Talking through a designed binder for a hemerythrin-like domain

Arginine is the residue to watch on this target: a neighbouring pair sits on a helix near the end of its chain, and more arginines lie close by, in helices and in a loop. The protein is a hemerythrin-like domain-containing protein from the Bacteria division WOR-3, and the stretch used here may be one domain of it. Hemerythrin-like domains are typically helical bundles.

Target sequence: MGRSSKQVQELIDHLHSEHNELQQALAGVRPRSFRAGEGPARLRRVRELLRRHISRERERLYPPLEAAARENAELADRLRLLGDDLRIVSDLAEEFVNKYTAKETAESLALGNARLIEFATDHGALLTILRIRLRREEEQLFPLYSALIRN

That pair is R135 and R136. The same face also offers greasy side chains, such as L116, I117 and I132, and an acid, E139. A binder therefore has to answer positive charge and bare hydrophobic surface at once.

The binder is a minibinder of 76 residues, with two helices joined by a loop.

Starting binder: MSRRRRGLSEAEREALEREEEEEEEDLRAAMAYQRLLAELAKRFKSKDENGEPFTEEELEEIFDIMDKIHDVVVKR

Computed backbone of the complex, before any changes:
């Protein structure tokens, strides 16, 4: 009885930790990072953290929820919306990383010659969407999983 | 389904209040962030798009605004 509750809490705690790490890693990618020669490496770390987080959710959270959703249309609709949001954030993050790890773009940011406002705009948009999406997971997805497993 | 349903238990009511506080913090952070982005764009976007190089003083201002954006997002 307590075995399942302990495993659930450990997973949820880990997912919260991944949310914090991801937000901090993305926020830490600044024009100054490019001037220090660290911009592309920090962006690749953001990509890795995001991909790992998404894989963990797809491997550990979604399967039991999707099974339950076969008998619960409201749950199925909620999972679809959450999954669509995740796909959108993932696509935006990949595009952002591709754009600013490109050699010419990273060099422009490192020199401070151009693209600073473009970077700030793209970076800020991604930060905002990520924060909203991760909060939605914490408020909606994680409690759904916890409630289901306790069944 | 509305979170404002009548008849909530004390635990449910406390969880709803915590959620509302977190949503208010998120909105405040988003508004502060949008204000900083708007300031950045208003002052510097035209020059950046025209390819005119920024002065050292302008670069420091841009970097300072970006550091404030980081503080808004990370610190909540």
């Amino acid at each position: 009885m307590g075995r399942s509750s302990k495993q659930v809490q450990e997973l949820i705690d880990h997912l919260h930790s991944e949310h914090n790490e991801l937000q901090q890693a993305l926020a830490g990618v600044r024009p100054r990072s490019f001037r220090a020669g660290e911009g592309p490496a920090r962006l690749r770390r953001v990509r890795e953290l995001l991909r790992r987080h998404i894989s963990r959710e797809r491997e550990r959270l979604y399967p039991p929820l999707e099974a339950a959703a076969r008998e619960n249309a409201e749950l199925a609709d909620r999972l679809r919306l959450l999954g669509d949001d995740l796909r959108i954030v993932s696509d935006l993050a990949e595009e952002f990383v591709n754009k600013y790890t490109a050699k010419e773009t990273a060099e422009s940011l490192a020199l401070g010659n151009a693209r600073l406002i473009e970077f700030a705009t793209d970076h800020g948009a991604l930060l905002t969407i990520l924060r909203i999406r991760l909060r939605r997971e914490e408020e909606q997805l994680f409690p759904l999983y916890s409630a289901l497993i306790r069944n | 389904m509305s979170r404002r349903r009548r008849g909530l238990s004390e635990a449910e009511r406390e969880a709803l209040e915590r959620e509302e506080e977190e949503e208010e913090e998120d909105l405040r952070a988003a508004m502060a962030y949008q204000r900083l982005l708007a300031e950045l764009a208003k002052r510097f976007k035209s020059k950046d798009e025209n390819g005119e190089p920024f002065t050292e003083e302008e670069l420091e201002e841009i970097f300072d605004i970006m550091d404030k954006i980081h503080d808004v997002v990370v610190k909540r």

Everything that follows, poses and rankings alike, is a prediction model's opinion of the interface; nothing was measured in a lab. In each round, one or more changes were made to the best design so far, which I'll call the parent. For the starting design, the model offered no pose that could be trusted, so its contacts can't be described.

Round one made three changes together: D26W and Y33L on the binder's first helix, and H70Q on its second. What the old residues touched was unknown. The variant ranked lower than the parent, and the starting design stayed in place. The new pose was no more trustworthy than the old, so the contacts can't say which change mattered, or why.

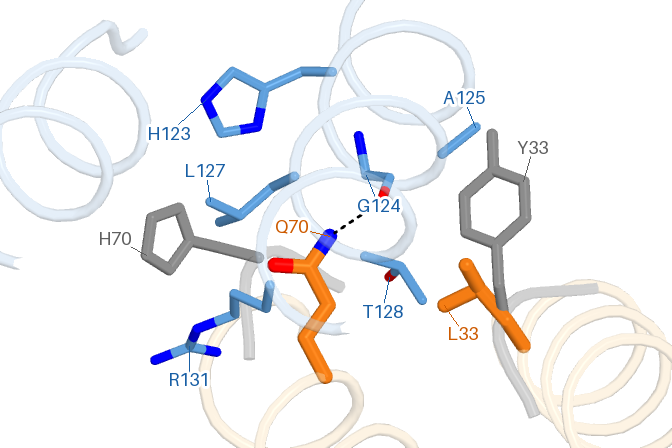
Close-up of Y33L and H70Q, with the old binder laid onto the new pose: old side chains gray, new ones orange, and target residues including H123, L127 and R131 blue. These views use one predicted model apiece and draw its polar contacts as dashes; the text counts only contacts that most of the models share.

Round two changed F44V, towards the end of the first helix. Again there was no reliable view of what F44 had been doing. Computed binding went up, and V44 was carried forward. In the new pose, V44 lay against the target's A114 and I117. A compact, greasy side chain plausibly suits these small and medium-sized hydrophobic neighbours, though without a clear earlier pose the comparison is loose.

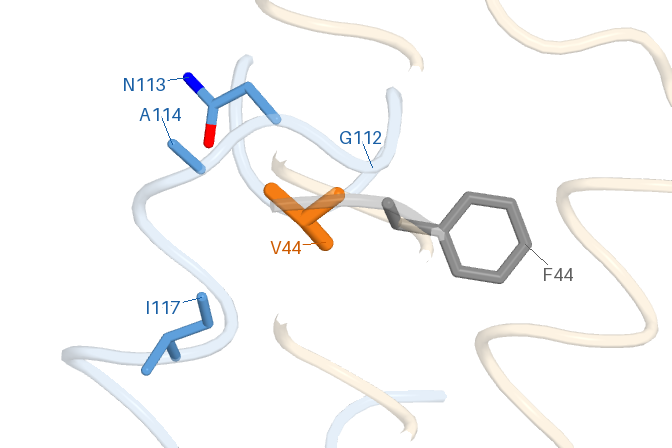
Close-up of F44V near the target's G112, N113, A114 and I117, with the old binder laid onto the new pose.

Round three moved to the loop between the helices, with F54Y. F54 had rested on the target's G112. The change was predicted to strengthen binding, so Y54 joined the parent. Y54 kept the same G112 contact. Elsewhere, binder H70 moved from A27 to P31, V74 picked up L127, and V73 lost both L127 and a backbone hydrogen bond to R131. That mixed exchange doesn't explain the gain.

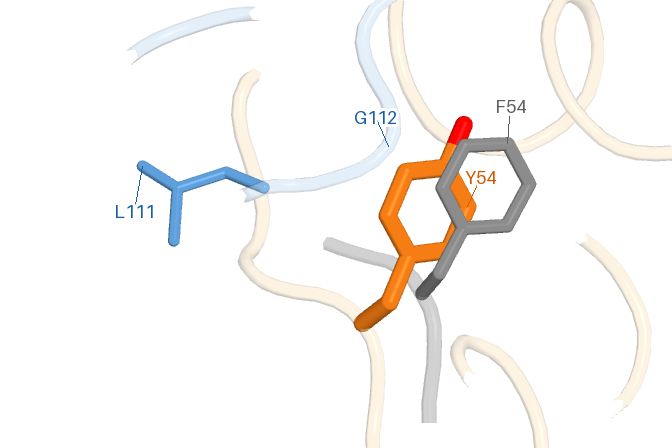
Close-up of F54Y beside the target's L111 and G112.

Round four combined Y33F, E60L and F63Y. Y33, on the first helix, had only a marginal contact with A120 and T121. On the second helix, E60 formed salt bridges with R32 and R35, while F63 lay against P31, R32, R35, A110 and L116 and made a backbone hydrogen bond to R32. Predicted binding was far weaker, and the parent stood. The model no longer gave a dependable pose. Replacing an acid that faced two arginines with leucine may have contributed, but the three changes can't be separated.

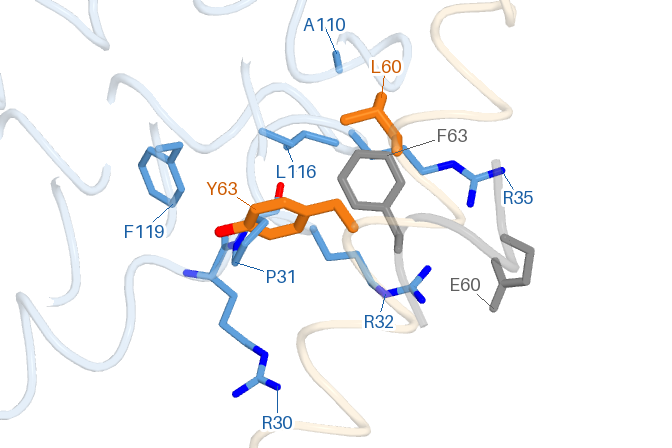
Close-up of E60L and F63Y, with the variant laid onto the earlier design's pose, near the target's P31, R32, R35 and L116.

Round five also made three changes: E23N on the first helix, and F63M and M66L on the second. E23 had no lasting contact with the target, F63 had the contacts just described, and M66 sat against P31 and L116. This trio ranked higher, and all three changes were kept. N23 now touched I132 and hydrogen-bonded to R135. M63 still covered P31, R32, R35 and L116, but lost A110 and the backbone bond to R32; L66 kept only P31. The whole pose shifted, bringing binder E19 onto R135 and E139 and into a salt bridge with R136, while E60 lost its bridge to R35, L59 lost L111 and V74 lost L127. New polar and charged contacts around R135 and R136 may be part of the gain, but no single change can claim it.

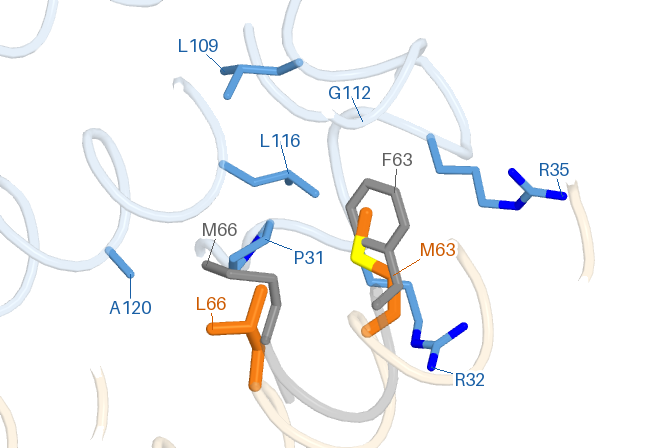
Close-up of F63M and M66L near the target's P31, R32, R35 and L116.

Round six tested that newly placed acid with E19N. E19 touched R135, R136 and E139, with a salt bridge to R136 and a hydrogen bond to Q140. Computed binding went down, and E19 was retained. N19 still reached R135 and E139, but the links to R136 and Q140 were gone. Asparagine carries no charge, so it can't replace a salt bridge, which probably accounts for the drop.

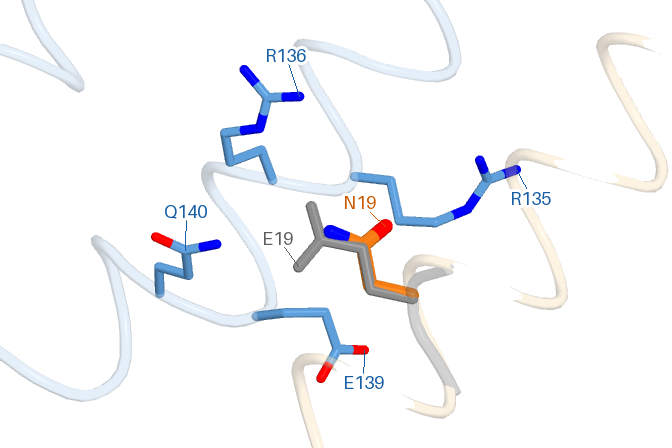
Close-up of E19N beside the target's R135, R136, E139 and Q140.

Round seven went to the loop at the start of the binder, with R4K. R4 had been in contact with the target's E74. Predicted binding held level, and the parent was left as it was. K4 made no lasting contact, and Y54 lost G112 as well. The E74 contact appears to count for little in the prediction.

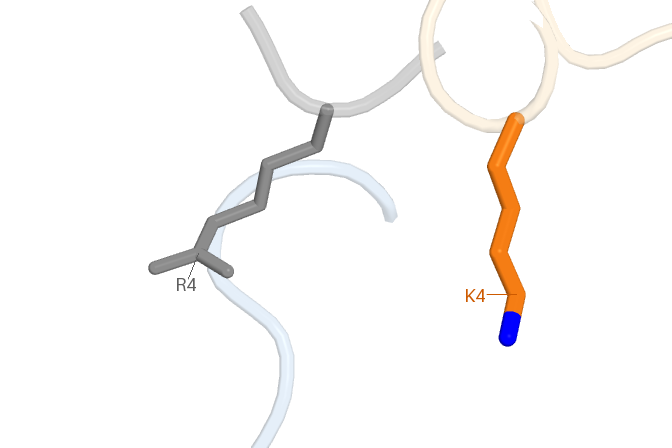
Close-up of R4K, with the old binder laid onto the new pose; no target residue is close enough to be drawn.

Round eight made the change D26T, on the first helix, where D26 formed a salt bridge with R135. The variant ranked level with its parent and was not adopted. T26 replaced the salt bridge with a hydrogen bond to the same arginine. A polar partner may be enough here.

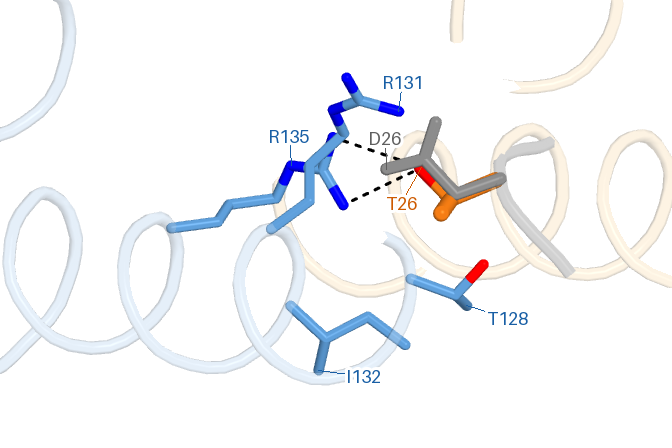
Close-up of D26T near the target's R131, I132 and R135.

Round nine trimmed a side chain on the second helix, L59V. L59 had touched R35 and G112. Computed binding was essentially unchanged, and L59 stayed. V59 kept G112 but not R35, and E19 lost its salt bridge to R136. The shorter side chain likely explains the missing R35 contact; the level ranking suggests that contact was not critical.

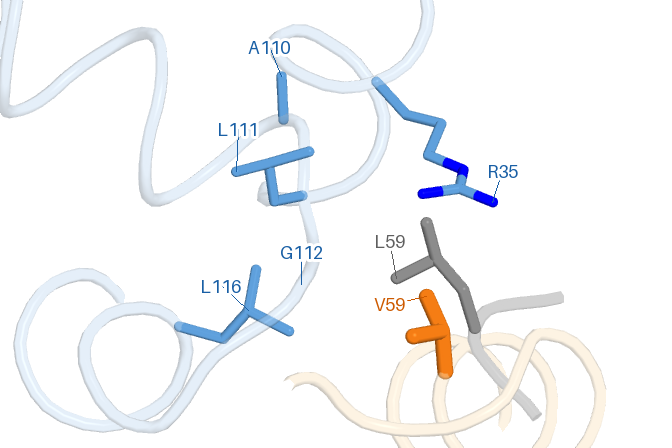
Close-up of L59V near the target's R35, L111, G112 and L116.

Round ten combined R4K with R18L and E22T, the latter two on the first helix. R4 touched E74, and R18 formed a salt bridge with E139. E22 lay against R135 and bridged to it, though it also sat near the like-charged E139. The combination was predicted to weaken binding, and the parent carried on. K4 and L18 had no steady contact, and T22 touched R135 without a salt bridge. R4K had been neutral alone, so suspicion falls on the two lost salt bridges on the first helix, either or both.

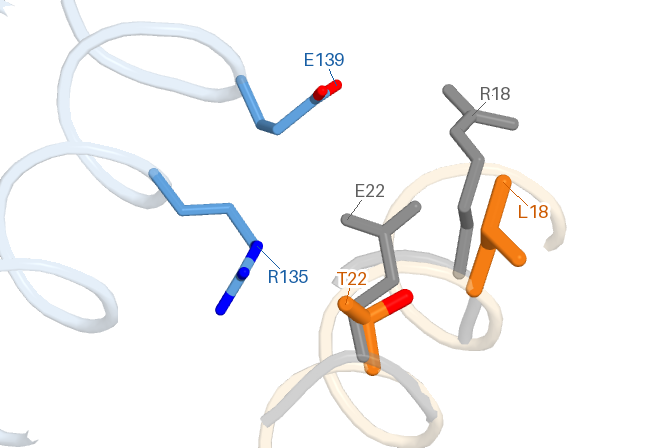
Close-up of R18L and E22T beside the target's R135 and E139.

Round eleven changed the binder's last residue, R76Y. R76 had only a glancing contact with R131. Predicted binding was much weaker, and R76 was kept. The model lost its grip on the pose altogether. So slight a contact doesn't explain so large a fall.

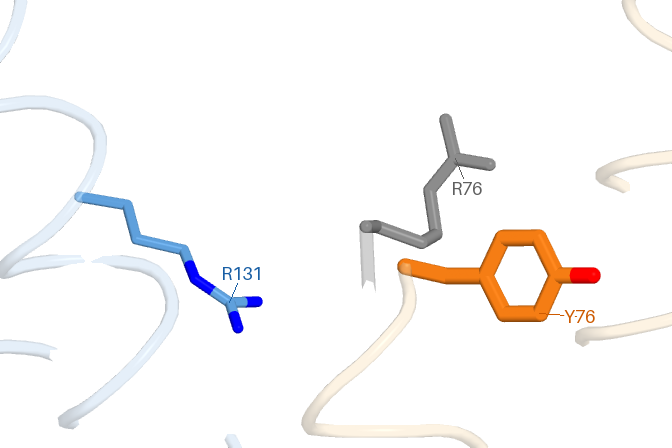
Close-up of R76Y near the target's R131.

Round twelve was Q34E, on the first helix. The side chain of Q34 hydrogen-bonded to the backbone of T121 and rested against that residue. The variant ranked far lower, leaving the parent in place. E34 kept no steady contact. L66 gained L116 and D67 gained R32, but E19 lost R135, R136 and E139. Glutamate is close to glutamine in size but negatively charged, so the charge is the likely culprit.

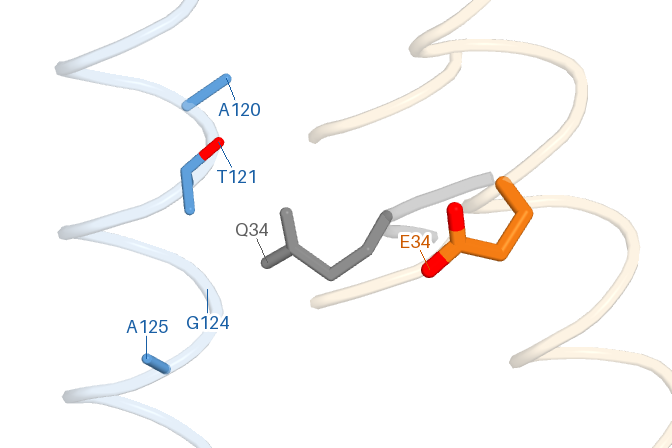
Close-up of Q34E near the target's A120, T121, G124 and A125.

Round thirteen returned to the opening loop with R5Q. R5 had contacted E74 and formed a salt bridge with it. Predicted binding stayed about where it was, and the parent was unchanged. Q5 had no steady contact, while L66 gained L116. As with R4, pairing with E74 seems to matter little.

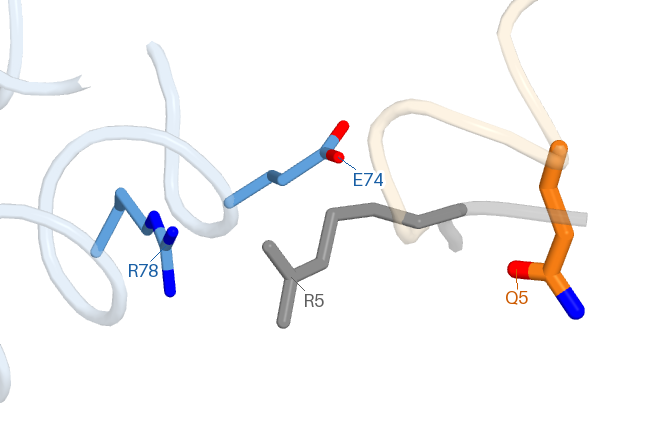
Close-up of R5Q near the target's E74 and R78.

Round fourteen joined E22D and L27Y, on the first helix, with V73R, on the second. E22 held R135 through contact and a salt bridge, near E139; L27 covered I132; V73 only grazed R131. Computed binding went down sharply, and none of the three was adopted. D22 and Y27 lost steady contact, and E19 again lost R135, R136 and E139. R73 did make new contacts: a side-chain hydrogen bond to the backbone of A120, a touch on G124 and a backbone hydrogen bond to R131. Those gains evidently didn't offset the losses, but the blame can't be divided.

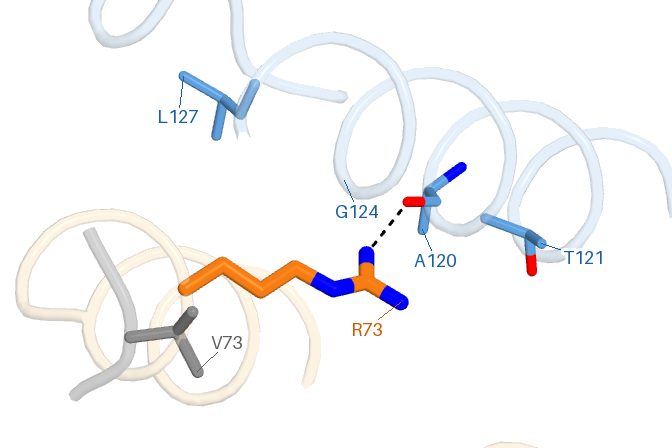
Close-up of V73R near the target's A120, T121, G124 and L127.

Round fifteen put together D26E, Y33F and R76E. D26 had its salt bridge with R135. Y33 now lay against A120 and G124, its side chain hydrogen-bonded to the backbone of A120. R76 still had its faint contact with R131. The trio was predicted to weaken binding greatly, and the parent remained. E26 actually gained, touching R131 and I132 and bridging to both R131 and R135. F33 kept its neighbours but lost the hydrogen bond, as phenylalanine has no hydroxyl; E76 had no steady contact, and Q34 lost T121. The lost polar contacts may have hurt, but the changes weren't tested apart.

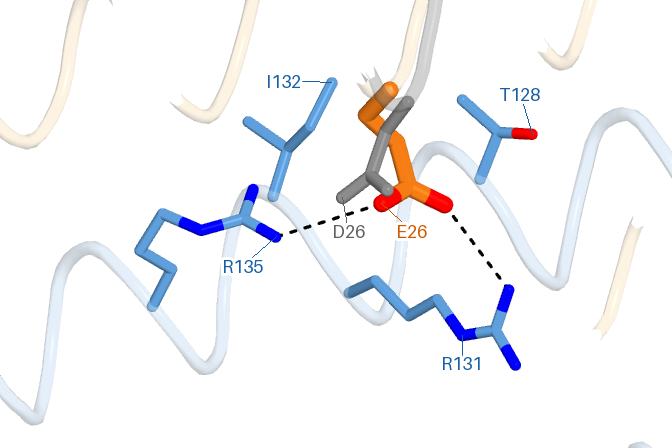
Close-up of D26E near the target's T128, R131, I132 and R135.

Round sixteen was E56N, on the second helix, where E56 formed a salt bridge with R35. The variant ranked about even, and E56 was kept. N56 hydrogen-bonded to R35 instead. As at position 26, a neutral polar side chain seems able to stand in.

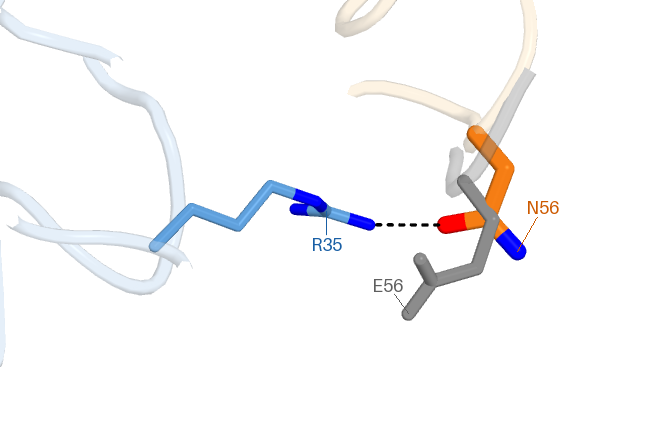
Close-up of E56N beside the target's R35.

Round seventeen revisited position 73, this time with V73F. V73 still had only its slight brush with R131. Predicted binding was stronger, and F73 was carried forward. It lay against G124 and L127, while Y54 lost G112. A larger, greasy side chain plausibly makes better use of L127 than valine did.

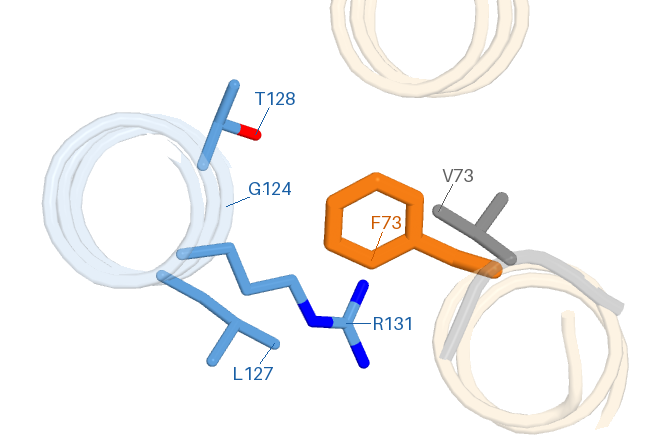
Close-up of V73F near the target's G124, L127, T128 and R131.

Round eighteen changed N23T. N23 touched I132 and hydrogen-bonded to R135. Computed binding didn't move, and N23 stayed. T23 kept I132 but not the hydrogen bond, while V44 gained I117. That bond seems dispensable in the prediction.

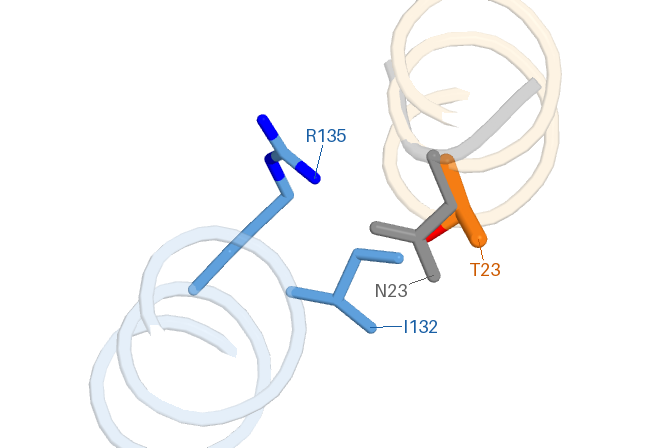
Close-up of N23T near the target's I132 and R135.

That leaves the design from round seventeen as the best of the series, ranked far above the starting binder. It carries E23N, F44V, F54Y, F63M, M66L and V73F.

Best design: MSRRRRGLSEAEREALEREEEENEEDLRAAMAYQRLLAELAKRVKSKDENGEPYTEEELEEIMDILDKIHDVFVKR

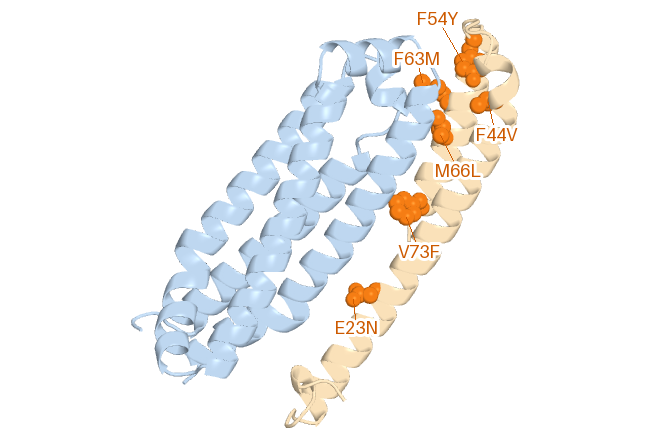
The whole complex, target pale blue and binder pale orange, with the side chains that differ from the start shown as orange spheres.

So what does this target want from a binder? The predictions favor acids facing its arginines. On the first helix, E19, E22 and D26 meet R135 and R136; on the second, E56, E60, D64, D67 and D71 meet R30, R32 and R35. The clearest case is E19, where asparagine alone ranked lower. Positions 26 and 56 were more forgiving, accepting a neutral polar residue. Losses at E22 and E60 came only in combinations, so keeping those acids is sensible rather than proven.

Between the charges, the predictions favor greasy side chains: L27 on I132, M63 on P31 and L116, V44 near I117, and F73 on G124 and L127. Valine at 44 and phenylalanine at 73 were each supported on their own; methionine at 63 was tested only alongside other changes. Position 59 accepted either leucine or valine.

Near A120 and T121, the interface seems to want neutral polar groups. Keep Q34, and avoid a negative charge there. Keep Y33 too, with some doubt, since its replacements always came with other changes. Leave R76 alone: tyrosine there was predicted to be very costly, for reasons the contacts don't reveal. The opening loop, at R4 and R5, is where the predictions leave the most freedom.